Redesigning a minibinder for a LAGLIDADG homing endonuclease domain, candidate by candidate

The target is a bacterial homing endonuclease LAGLIDADG domain-containing protein.

Target sequence: MKYSLRQIIGLIIWWTEGTKAYKRKEYKNTWVYNIDVTNTNPEIIKLFLNFLRNDIGLDESRLRLQLQIHEGDNQEEIEKFWSKLTKISRNRFTKTIIRPAGNKTGKSRGTCKIRYSDKKKYLVLDSLLKDLLIQVIGA

Starting binder: MKFTPEQQRNRRLIAQIRSEIERHSADTYEGKALLLVANLLDAKIIRTAARGGYTEEDREESEENRALARLVLREVRALR

Predicted structure:
Amino acid sequence: MKYSLRQIIGLIIWWTEGTKAYKRKEYKNTWVYNIDVTNTNPEIIKLFLNFLRNDIGLDESRLRLQLQIHEGDNQEEIEKFWSKLTKISRNRFTKTIIRPAGNKTGKSRGTCKIRYSDKKKYLVLDSLLKDLLIQVIGA
Amino acid sequence: MKFTPEQQRNRRLIAQIRSEIERHSADTYEGKALLLVANLLDAKIIRTAARGGYTEEDREESEENRALARLVLREVRALR
């Protein structure tokens, strides 16, 4: 087996819950290489960060966290929860997205997006995922 | 409710995965790995049943999801 179980899980999380490189529409021929995962489930976020920290390695100063919550949610309490869980300082949180209060969905903790901006690490991760998928599916 | 052949394939694999979770407990890394892929398979059943349709993209994704779930199941069993 080429990959450990932790590595397989991290790659699956990124494949299903992450976003891929994209072209920035404001700048011609500019690509954005972010390793992003978005989820309401704290366990998914923890598993992904554990994978990044232990298997990929990352510069903690490049980690960002963005929340999406609803009007009426306690933003400070939610930020404290995610900061403690992820060990990402609140000064690395980006601007929280606040949705209208009309329809409550998901967990009381809002939606968490982890973002790691690193082209080299993105390309490593992309290569590993493609290799895993070829090994499993032949794609 | 009746399930499509694709949904039934997911349901059968979910059953195998749940049986394996019982051997490891949900709190172990192995249990969490199995739960992740079971939820992936189950989410596809729920979405396609609610929509009442099954696109070619849904079919392709389901095949990929099952292949990854089988890999996880195989690797967890090999650790026993």
């Amino acid at each position: 087996m080429k990959y450990s179980l932790r590595q397989i899980i991290g790659l699956i999380i990124w494949w299903t819950e992450g976003t891929k490189a994209y072209k920035r529409k404001e700048y011609k021929n500019t690509w954005v290489y972010n390793i992003d995962v978005t989820n309401t489930n704290p366990e998914i976020i923890k598993l992904f960060l554990n994978f990044l920290r232990n298997d990929i390695g990352l510069d903690e100063s490049r980690l960002r966290l963005q929340l999406q919550i609803h009007e009426g949610d306690n933003q400070e309490e939610i930020e404290k929860f995610w900061s403690k869980l992820t060990k990402i300082s609140r000064n690395r949180f980006t601007k929280t997205i606040i949705r209208p209060a009309g329809n409550k969905t998901g967990k009381s903790r809002g939606t968490c997006k982890i973002r790691y901006s690193d082209k080299k690490k993105y390309l490593v991760l992309d290569s590993l995922l493609k290799d895993l998928l070829i090994q499993v599916i032949g794609a | 409710m009746k399930f499509t052949p694709e949904q039934q394939r997911n349901r059968r694999l979910i059953a195998q995965i749940r049986s394996e979770i019982e051997r490891h407990s949900a709190d172990t890394y192995e249990g969490k790995a199995l739960l992740l892929v079971a939820n992936l398979l189950d989410a596809k059943i729920i979405r396609t049943a609610a929509r009442g349709g099954y696109t070619e993209e849904d079919r392709e994704e389901s095949e990929e999801n099952r292949a990854l779930a089988r890999l996880v199941l195989r690797e967890v069993r090999a650790l026993r």

Every structure and every verdict on binding below comes from computational prediction, not from an experiment.

What happens if three side chains on the binder's helix 2 are swapped for other hydrophobic ones, Y29L + A33V + L36V? In the starting design, Tyr29 touches the target's Leu5, Arg6 and Leu47, Ala33 touches Leu5 and Ile9, and Leu36 touches Ile9 and Ile13.

Prediction: the trio is disfavored by the calculation, so the starting design remains the current lead. None of the three new side chains settles into a reliably modelled position. All stay hydrophobic, so a change of polarity can't be the whole story, and the contacts don't show which swap matters.

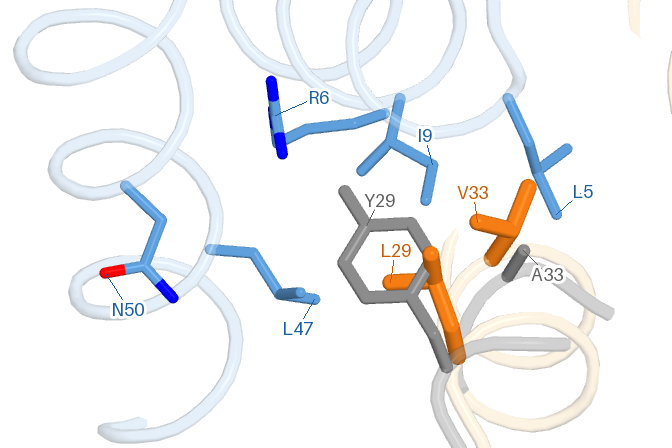
Y29L and A33V in close-up, with the old side chains gray, the new ones orange and the target's Leu5, Arg6, Ile9, Leu47 and Asn50 blue. The close-ups each come from a single predicted structure, whose polar contacts are dashed; the text counts only contacts that most of the models share.

Can position 36 take a polar ring instead? L36H replaces the helix 2 leucine that rests against the target's Ile9 and Ile13.

Prediction: L36H is expected to help, and it becomes the current lead. His36 keeps Ile13, gives up Ile9 and reaches Ile44. The binder's Lys32 now touches the target's Glu43 but also lies near Lys46, a like charge, while the binder's Glu64 loses Trp15. Histidine has both a flat ring and polar nitrogens, which may suit a spot where hydrophobic and polar target residues meet.

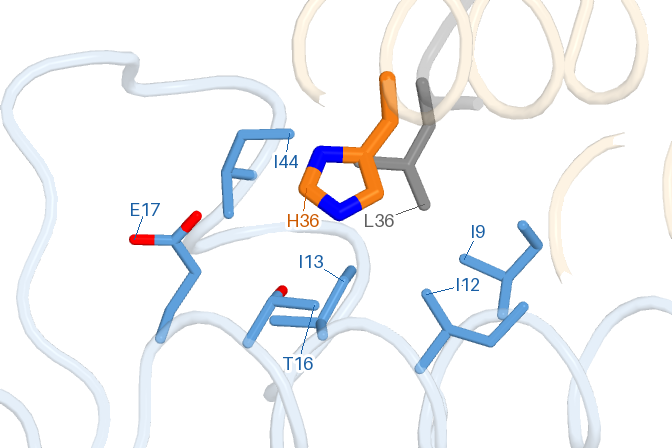
L36H in close-up, with the target's Ile9, Ile12, Ile13, Thr16, Glu17 and Ile44.

Could smaller side chains do the same work? The next candidate is K32A + H36N + E64T. On helix 2, Lys32 forms a salt bridge with the target's Glu43, touches Leu47 and sits near Lys46; His36 touches Ile13 and Ile44. On helix 3, Glu64 touches Ile137.

Prediction: the combination is predicted to be damaging, and L36H stays in the lead. Ala32 only grazes Glu43 and Leu47, and Asn36 keeps Ile44 but not Ile13. Thr64 holds Ile137 and adds Trp15, and the binder's Tyr29 gains hydrogen bonds to the backbone of the target's Leu5 and Arg6. Those gains evidently don't compensate in the model. Losing the salt bridge may contribute, but the three mutations can't be separated.

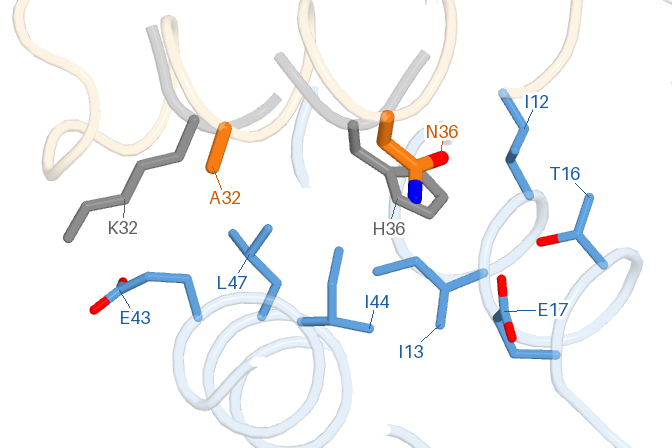
H36N and K32A in close-up, with the target's Ile12, Ile13, Thr16, Glu17, Glu43, Ile44 and Leu47.

What if Lys32 becomes a ring rather than a stub? K32H alters the same helix 2 lysine, with its salt bridge to the target's Glu43, its contact with Leu47 and its unfavorable neighbor Lys46.

Prediction: affinity increases, and K32H joins L36H in the current lead. His32 still touches Glu43, though the salt bridge and the Leu47 contact are gone. Easing the repulsion from Lys46 is a plausible reason. One blemish appears: the binder's Asp27 now lies near Glu43, another pair of like charges.

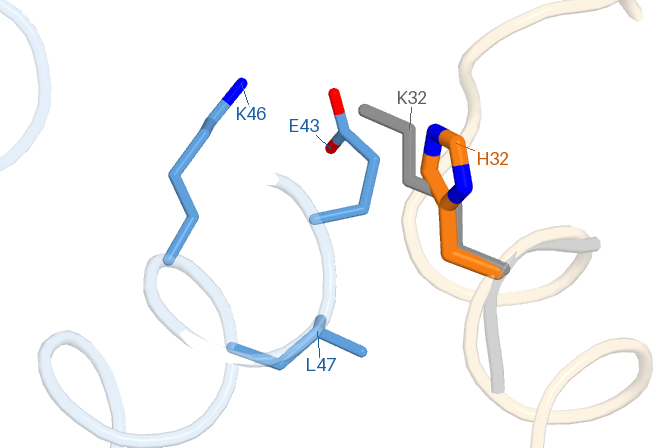
K32H in close-up, with the target's Glu43, Lys46 and Leu47.

How much does a small hydrophobic side chain in the middle of helix 2 matter? V37A trims Val37, which makes only light contact with the target's Ile9 and Ile12.

Prediction: a large loss, so the lead is unchanged. Ala37 has no reliably modelled placement. Alanine offers less hydrophobic surface to the two isoleucines, yet such light contacts don't fully explain so big a drop.

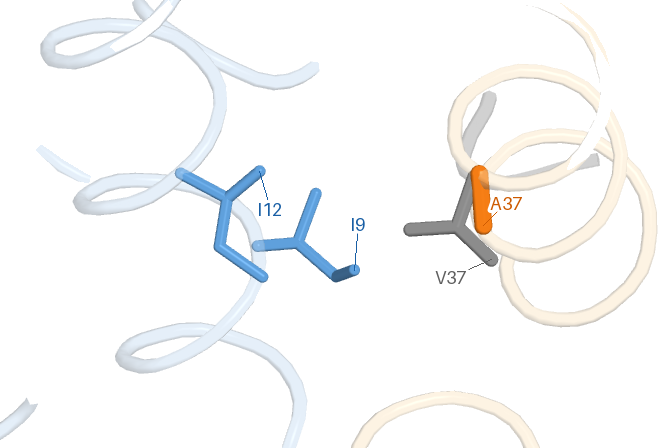
V37A in close-up, with the target's Ile9 and Ile12.

Does helix 3 accept a near match in size that is more polar? V72T changes Val72, which lightly touches the target's Leu5, Ile8 and Ile12.

Prediction: V72T is strongly disfavored by the calculation and is not carried forward. The modelled position of Thr72 can't be trusted. Since threonine is close to valine in size, its hydroxyl group among hydrophobic residues is the likelier problem.

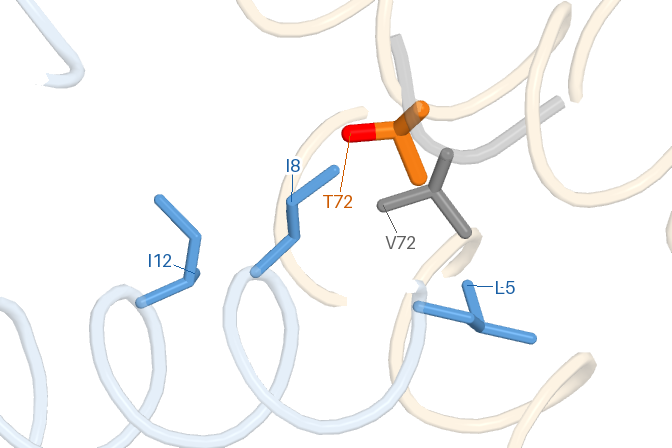
V72T in close-up, with the target's Leu5, Ile8 and Ile12.

Can a long, charged side chain replace a helix 3 leucine? L71R removes Leu71, which rests against the target's Ile8.

Prediction: L71R is expected to hurt badly, and the lead holds. No dependable contacts can be read for Arg71. A positive charge beside a hydrophobic residue, with no acidic partner seen, probably costs more than the extra length returns.

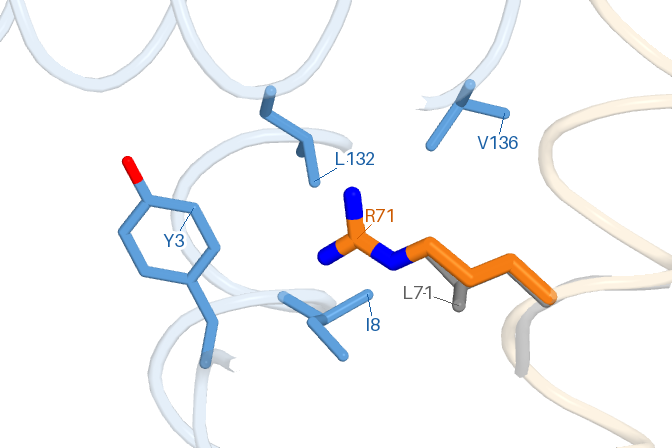
L71R in close-up, the variant laid onto the earlier design's pose, with the target's Tyr3, Ile8, Leu132 and Val136.

What do changes at the fringe of the interface do? E22L + D27N + N65I touches three places: Glu22 on helix 1 and Asn65 on helix 3, neither with a lasting target contact, and Asp27 in a loop, near the target's Glu43.

Prediction: a large gain, and all three mutations enter the current lead. The binder shifts its pose. Ile65 now meets the target's Trp15, a hydrophobic match, while Leu22 and Asn27 have no lasting contact. On the binder's helix 2, Glu30 and Leu34 reach the target's Leu5 and Ala33 reaches Leu47, though Tyr29 lets go of Leu5, Arg6 and Ile9. D27N also removes a negative charge that sat near Glu43. How the credit divides among the three is unknown.

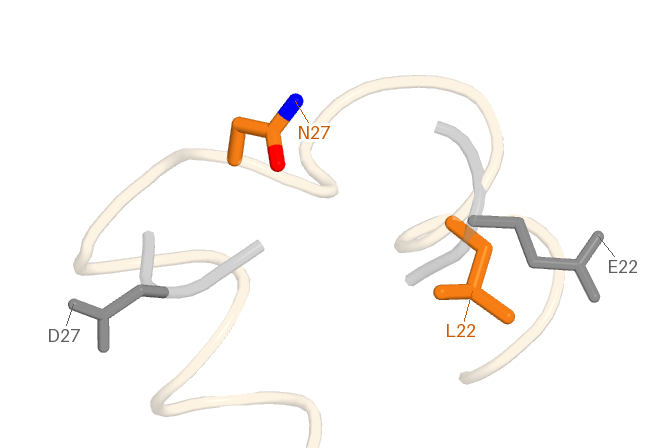
E22L and D27N in close-up, the old binder laid onto the new pose, with no target residue close enough to be drawn.

Is a visible salt bridge worth keeping? R47Q changes Arg47 on helix 2, whose side chain hydrogen-bonds to the backbone of the target's Thr16 and pairs with the charge of Glu17.

Prediction: R47Q is tolerated, with essentially no change, and the lead stays as it is. Gln47 makes no lasting contact, so both interactions vanish at little predicted cost. Perhaps the arginine's contacts with the target are offset by losing its contact with water.

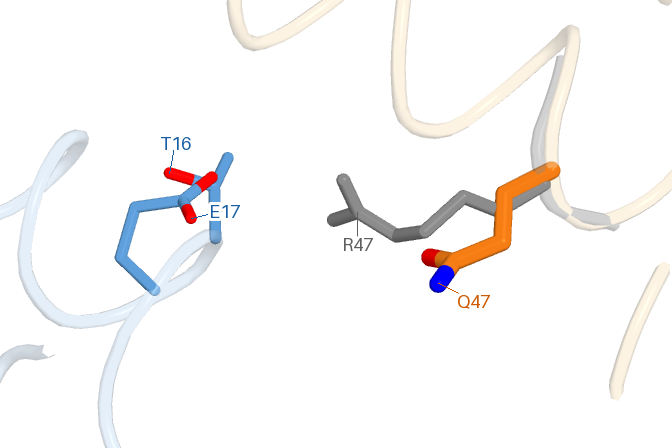
R47Q in close-up, with the target's Thr16 and Glu17.

Would position 37 prefer something bigger? V37R puts a long, charged side chain where Val37 now rests firmly against the target's Ile9 and Ile12.

Prediction: V37R is predicted to be severely damaging, and Val37 stays. Arg37 can't be placed with confidence. A charge facing two isoleucines is a poor chemical match, and together with V37A this suggests that neither trimming nor charge suits the position.

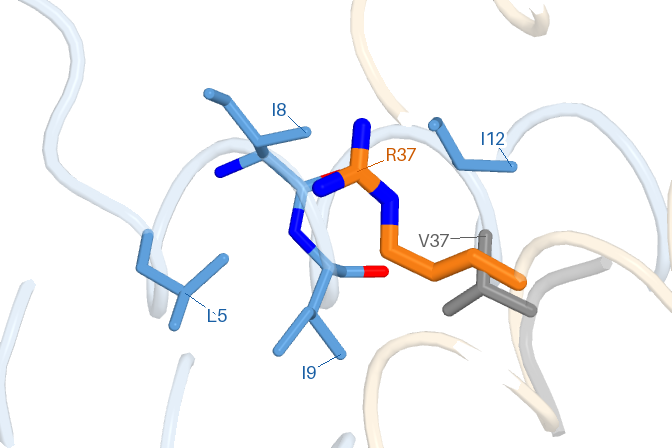
V37R in close-up, the variant laid onto the earlier design's pose, with the target's Leu5, Ile8, Ile9 and Ile12.

Can an aromatic ring improve the core contacts? A33G + L40M + L68Y alters Ala33 and Leu40 on helix 2 and Leu68 on helix 3. Ala33 touches the target's Leu47; Leu40 touches Ile13, Thr16, Glu17 and Ile44; Leu68 touches Ile12, Trp15 and Leu133.

Prediction: affinity decreases, and the lead is kept. Tyr68 actually touches more, adding Leu132 and Val136, while Met40 loses Thr16 and Gly33 barely meets Ile9 and Leu47. More contacts clearly don't guarantee a better prediction. Glycine also tends to loosen helices, but the trio hides which mutation is to blame.

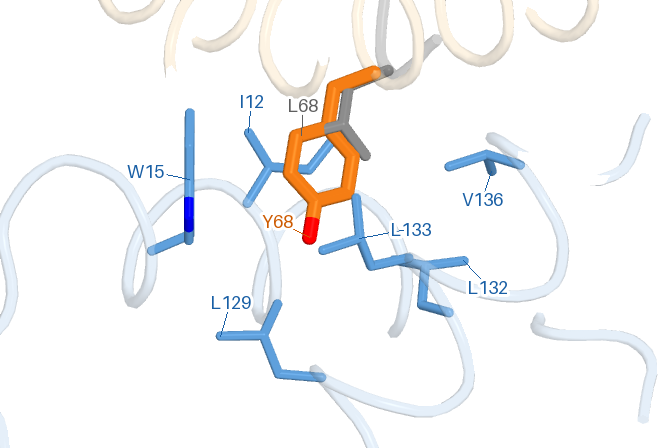
L68Y in close-up, with the target's Ile12, Trp15, Leu129, Leu132, Leu133 and Val136.

What about adding positive charge at the edges? Y29K + L40M + A67R alters Tyr29, which touches the target's Leu47; Leu40, with the four contacts just described; and Ala67 on helix 3, which touches Val136 and Ile137.

Prediction: a loss, so nothing is carried forward. Lys29 has no lasting contact, Met40 keeps its partners and adds Ile12, and Arg67 keeps both of its own. Elsewhere the binder's Leu71 gains Leu132, but His36 loses Ile44, Leu41 loses Trp15 and Arg47 loses its hydrogen bond to Thr16. Replacing Tyr29's ring with a charge may hurt, though it is not isolated here.

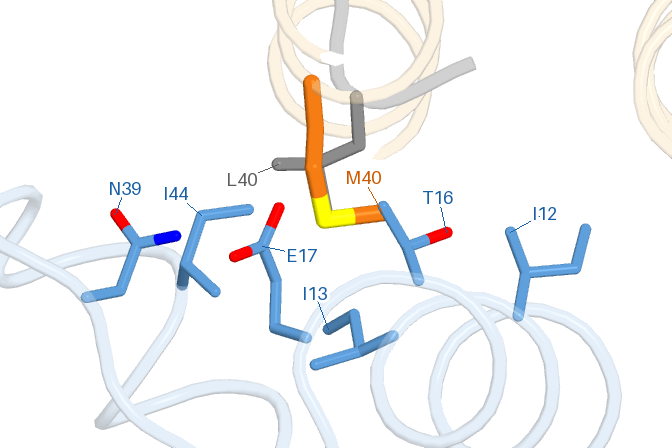
L40M in close-up, with the target's Ile12, Ile13, Thr16, Glu17, Asn39 and Ile44.

Can polar side chains work around the target's Trp15? K44E + E61D + L68Q changes Lys44 on helix 2, which touches Trp15 and Thr16; Glu61 on helix 3, which only grazes Trp15; and Leu68, set against Ile12, Trp15 and Leu133.

Prediction: the calculation disfavors this candidate heavily, and the lead stands. None of the three is modelled reliably. Polar Gln68 among hydrophobic residues is a reasonable suspect, but the charge reversal at position 44 came with it.

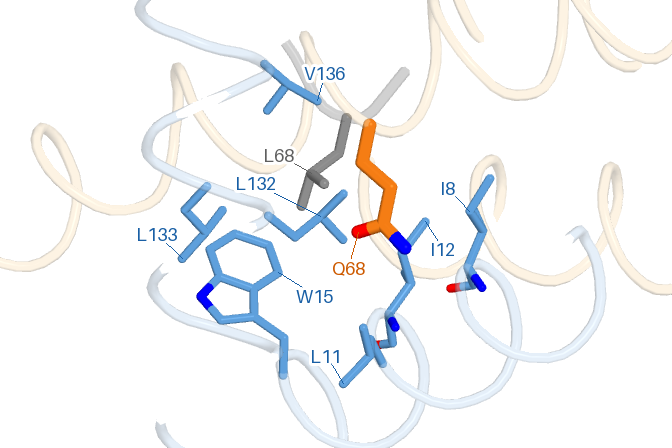
L68Q in close-up, the variant laid onto the earlier design's pose, with the target's Ile8, Leu11, Ile12, Trp15, Leu132, Leu133 and Val136.

Does a charged residue beside hydrophobic ones need replacing? E75V swaps Glu75 on helix 3, which touches the target's Leu5 and Ile8, for a hydrophobic side chain.

Prediction: no real change, so Glu75 remains. Val75 touches the same two residues more weakly, and the binder's Leu71 picks up Met1. Valine is better matched in polarity but shorter, which may cancel out.

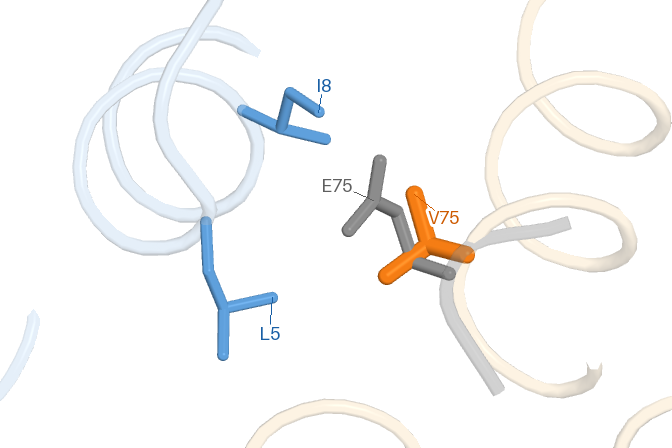
E75V in close-up, with the target's Leu5 and Ile8.

Does the sign of the charge matter at position 64? E64K reverses Glu64 on helix 3, which touches the target's Trp15 and Leu133.

Prediction: E64K is tolerated, roughly level with the lead, which is kept. Lys64 touches the same two residues, and the binder's Glu61 gains Trp15. Neither partner is charged, which may be why the sign matters little.

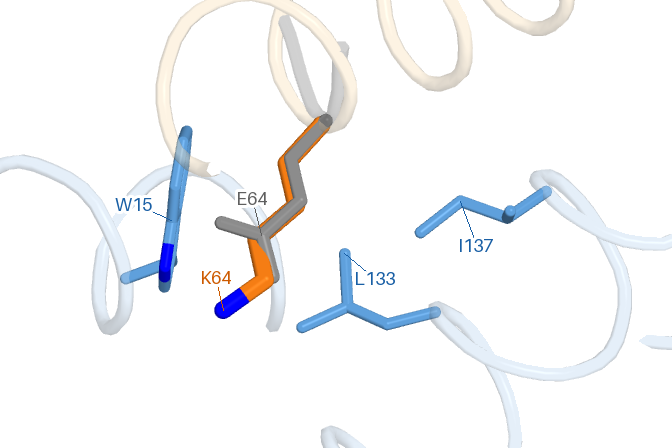
E64K in close-up, with the target's Trp15, Leu133 and Ile137.

Can Ala33 carry a charge? A33D places an acid on helix 2 where alanine touches the target's Leu47.

Prediction: affinity is expected to stay about the same, and Ala33 is retained. Asp33 still touches Leu47. The contacts show neither a new partner nor a clear penalty.

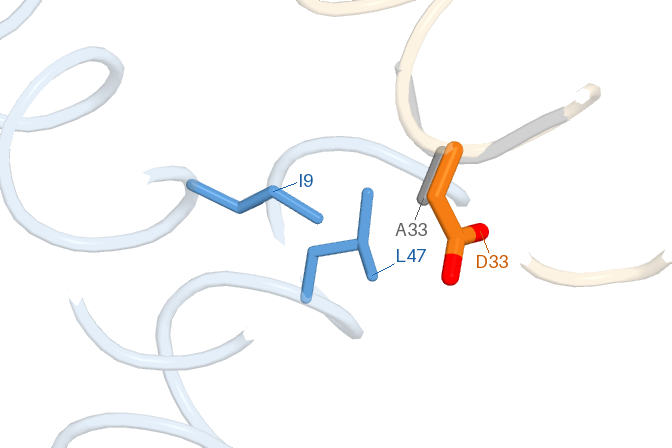
A33D in close-up, with the target's Ile9 and Leu47.

The best design overall is therefore the starting binder with L36H, K32H and E22L + D27N + N65I, predicted to be far better than the start.

Final binder: MKFTPEQQRNRRLIAQIRSEILRHSANTYEGHALLHVANLLDAKIIRTAARGGYTEEDREESEEIRALARLVLREVRALR

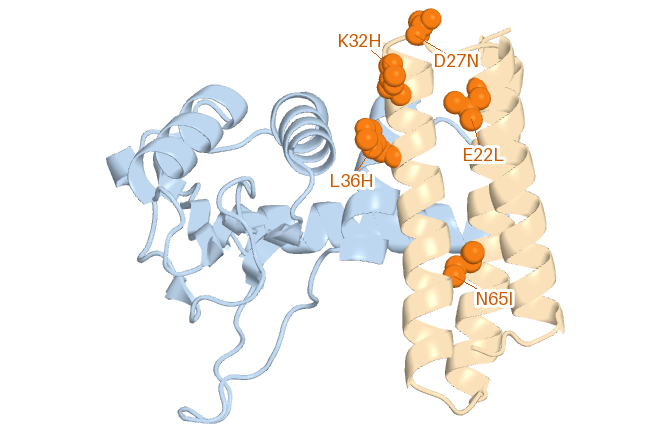
The whole final complex, with the target pale blue, the binder pale orange and the side chains that differ from the start shown as orange spheres.

What does this target want from a binder? The predictions favor two helices presenting hydrophobic side chains to the target's Leu5, Ile8, Ile9, Ile12, Ile13, Trp15, Leu133 and Val136. On the binder, Val37, Leu40, Leu41, Ile65, Leu68 and Leu71 carry most of that surface. Val37 is the clearest case: both alanine and arginine there are predicted to be very costly. Threonine at 72 and arginine at 71 also look very costly, though both were tried before the pose shifted. Leu68 and Leu40 are best left alone, with less certainty, because their replacements came only in groups.

Nearer the target's Glu43 and Ile44, histidine is favored at 36 over leucine and at 32 over lysine. Positions 47, 64 and 75 tolerate the single changes tried, and Ala33 tolerates aspartate, so they offer room for adjusting other properties. What the predictions warn against is polarity or charge in the hydrophobic center, and judging a mutation by its number of contacts alone.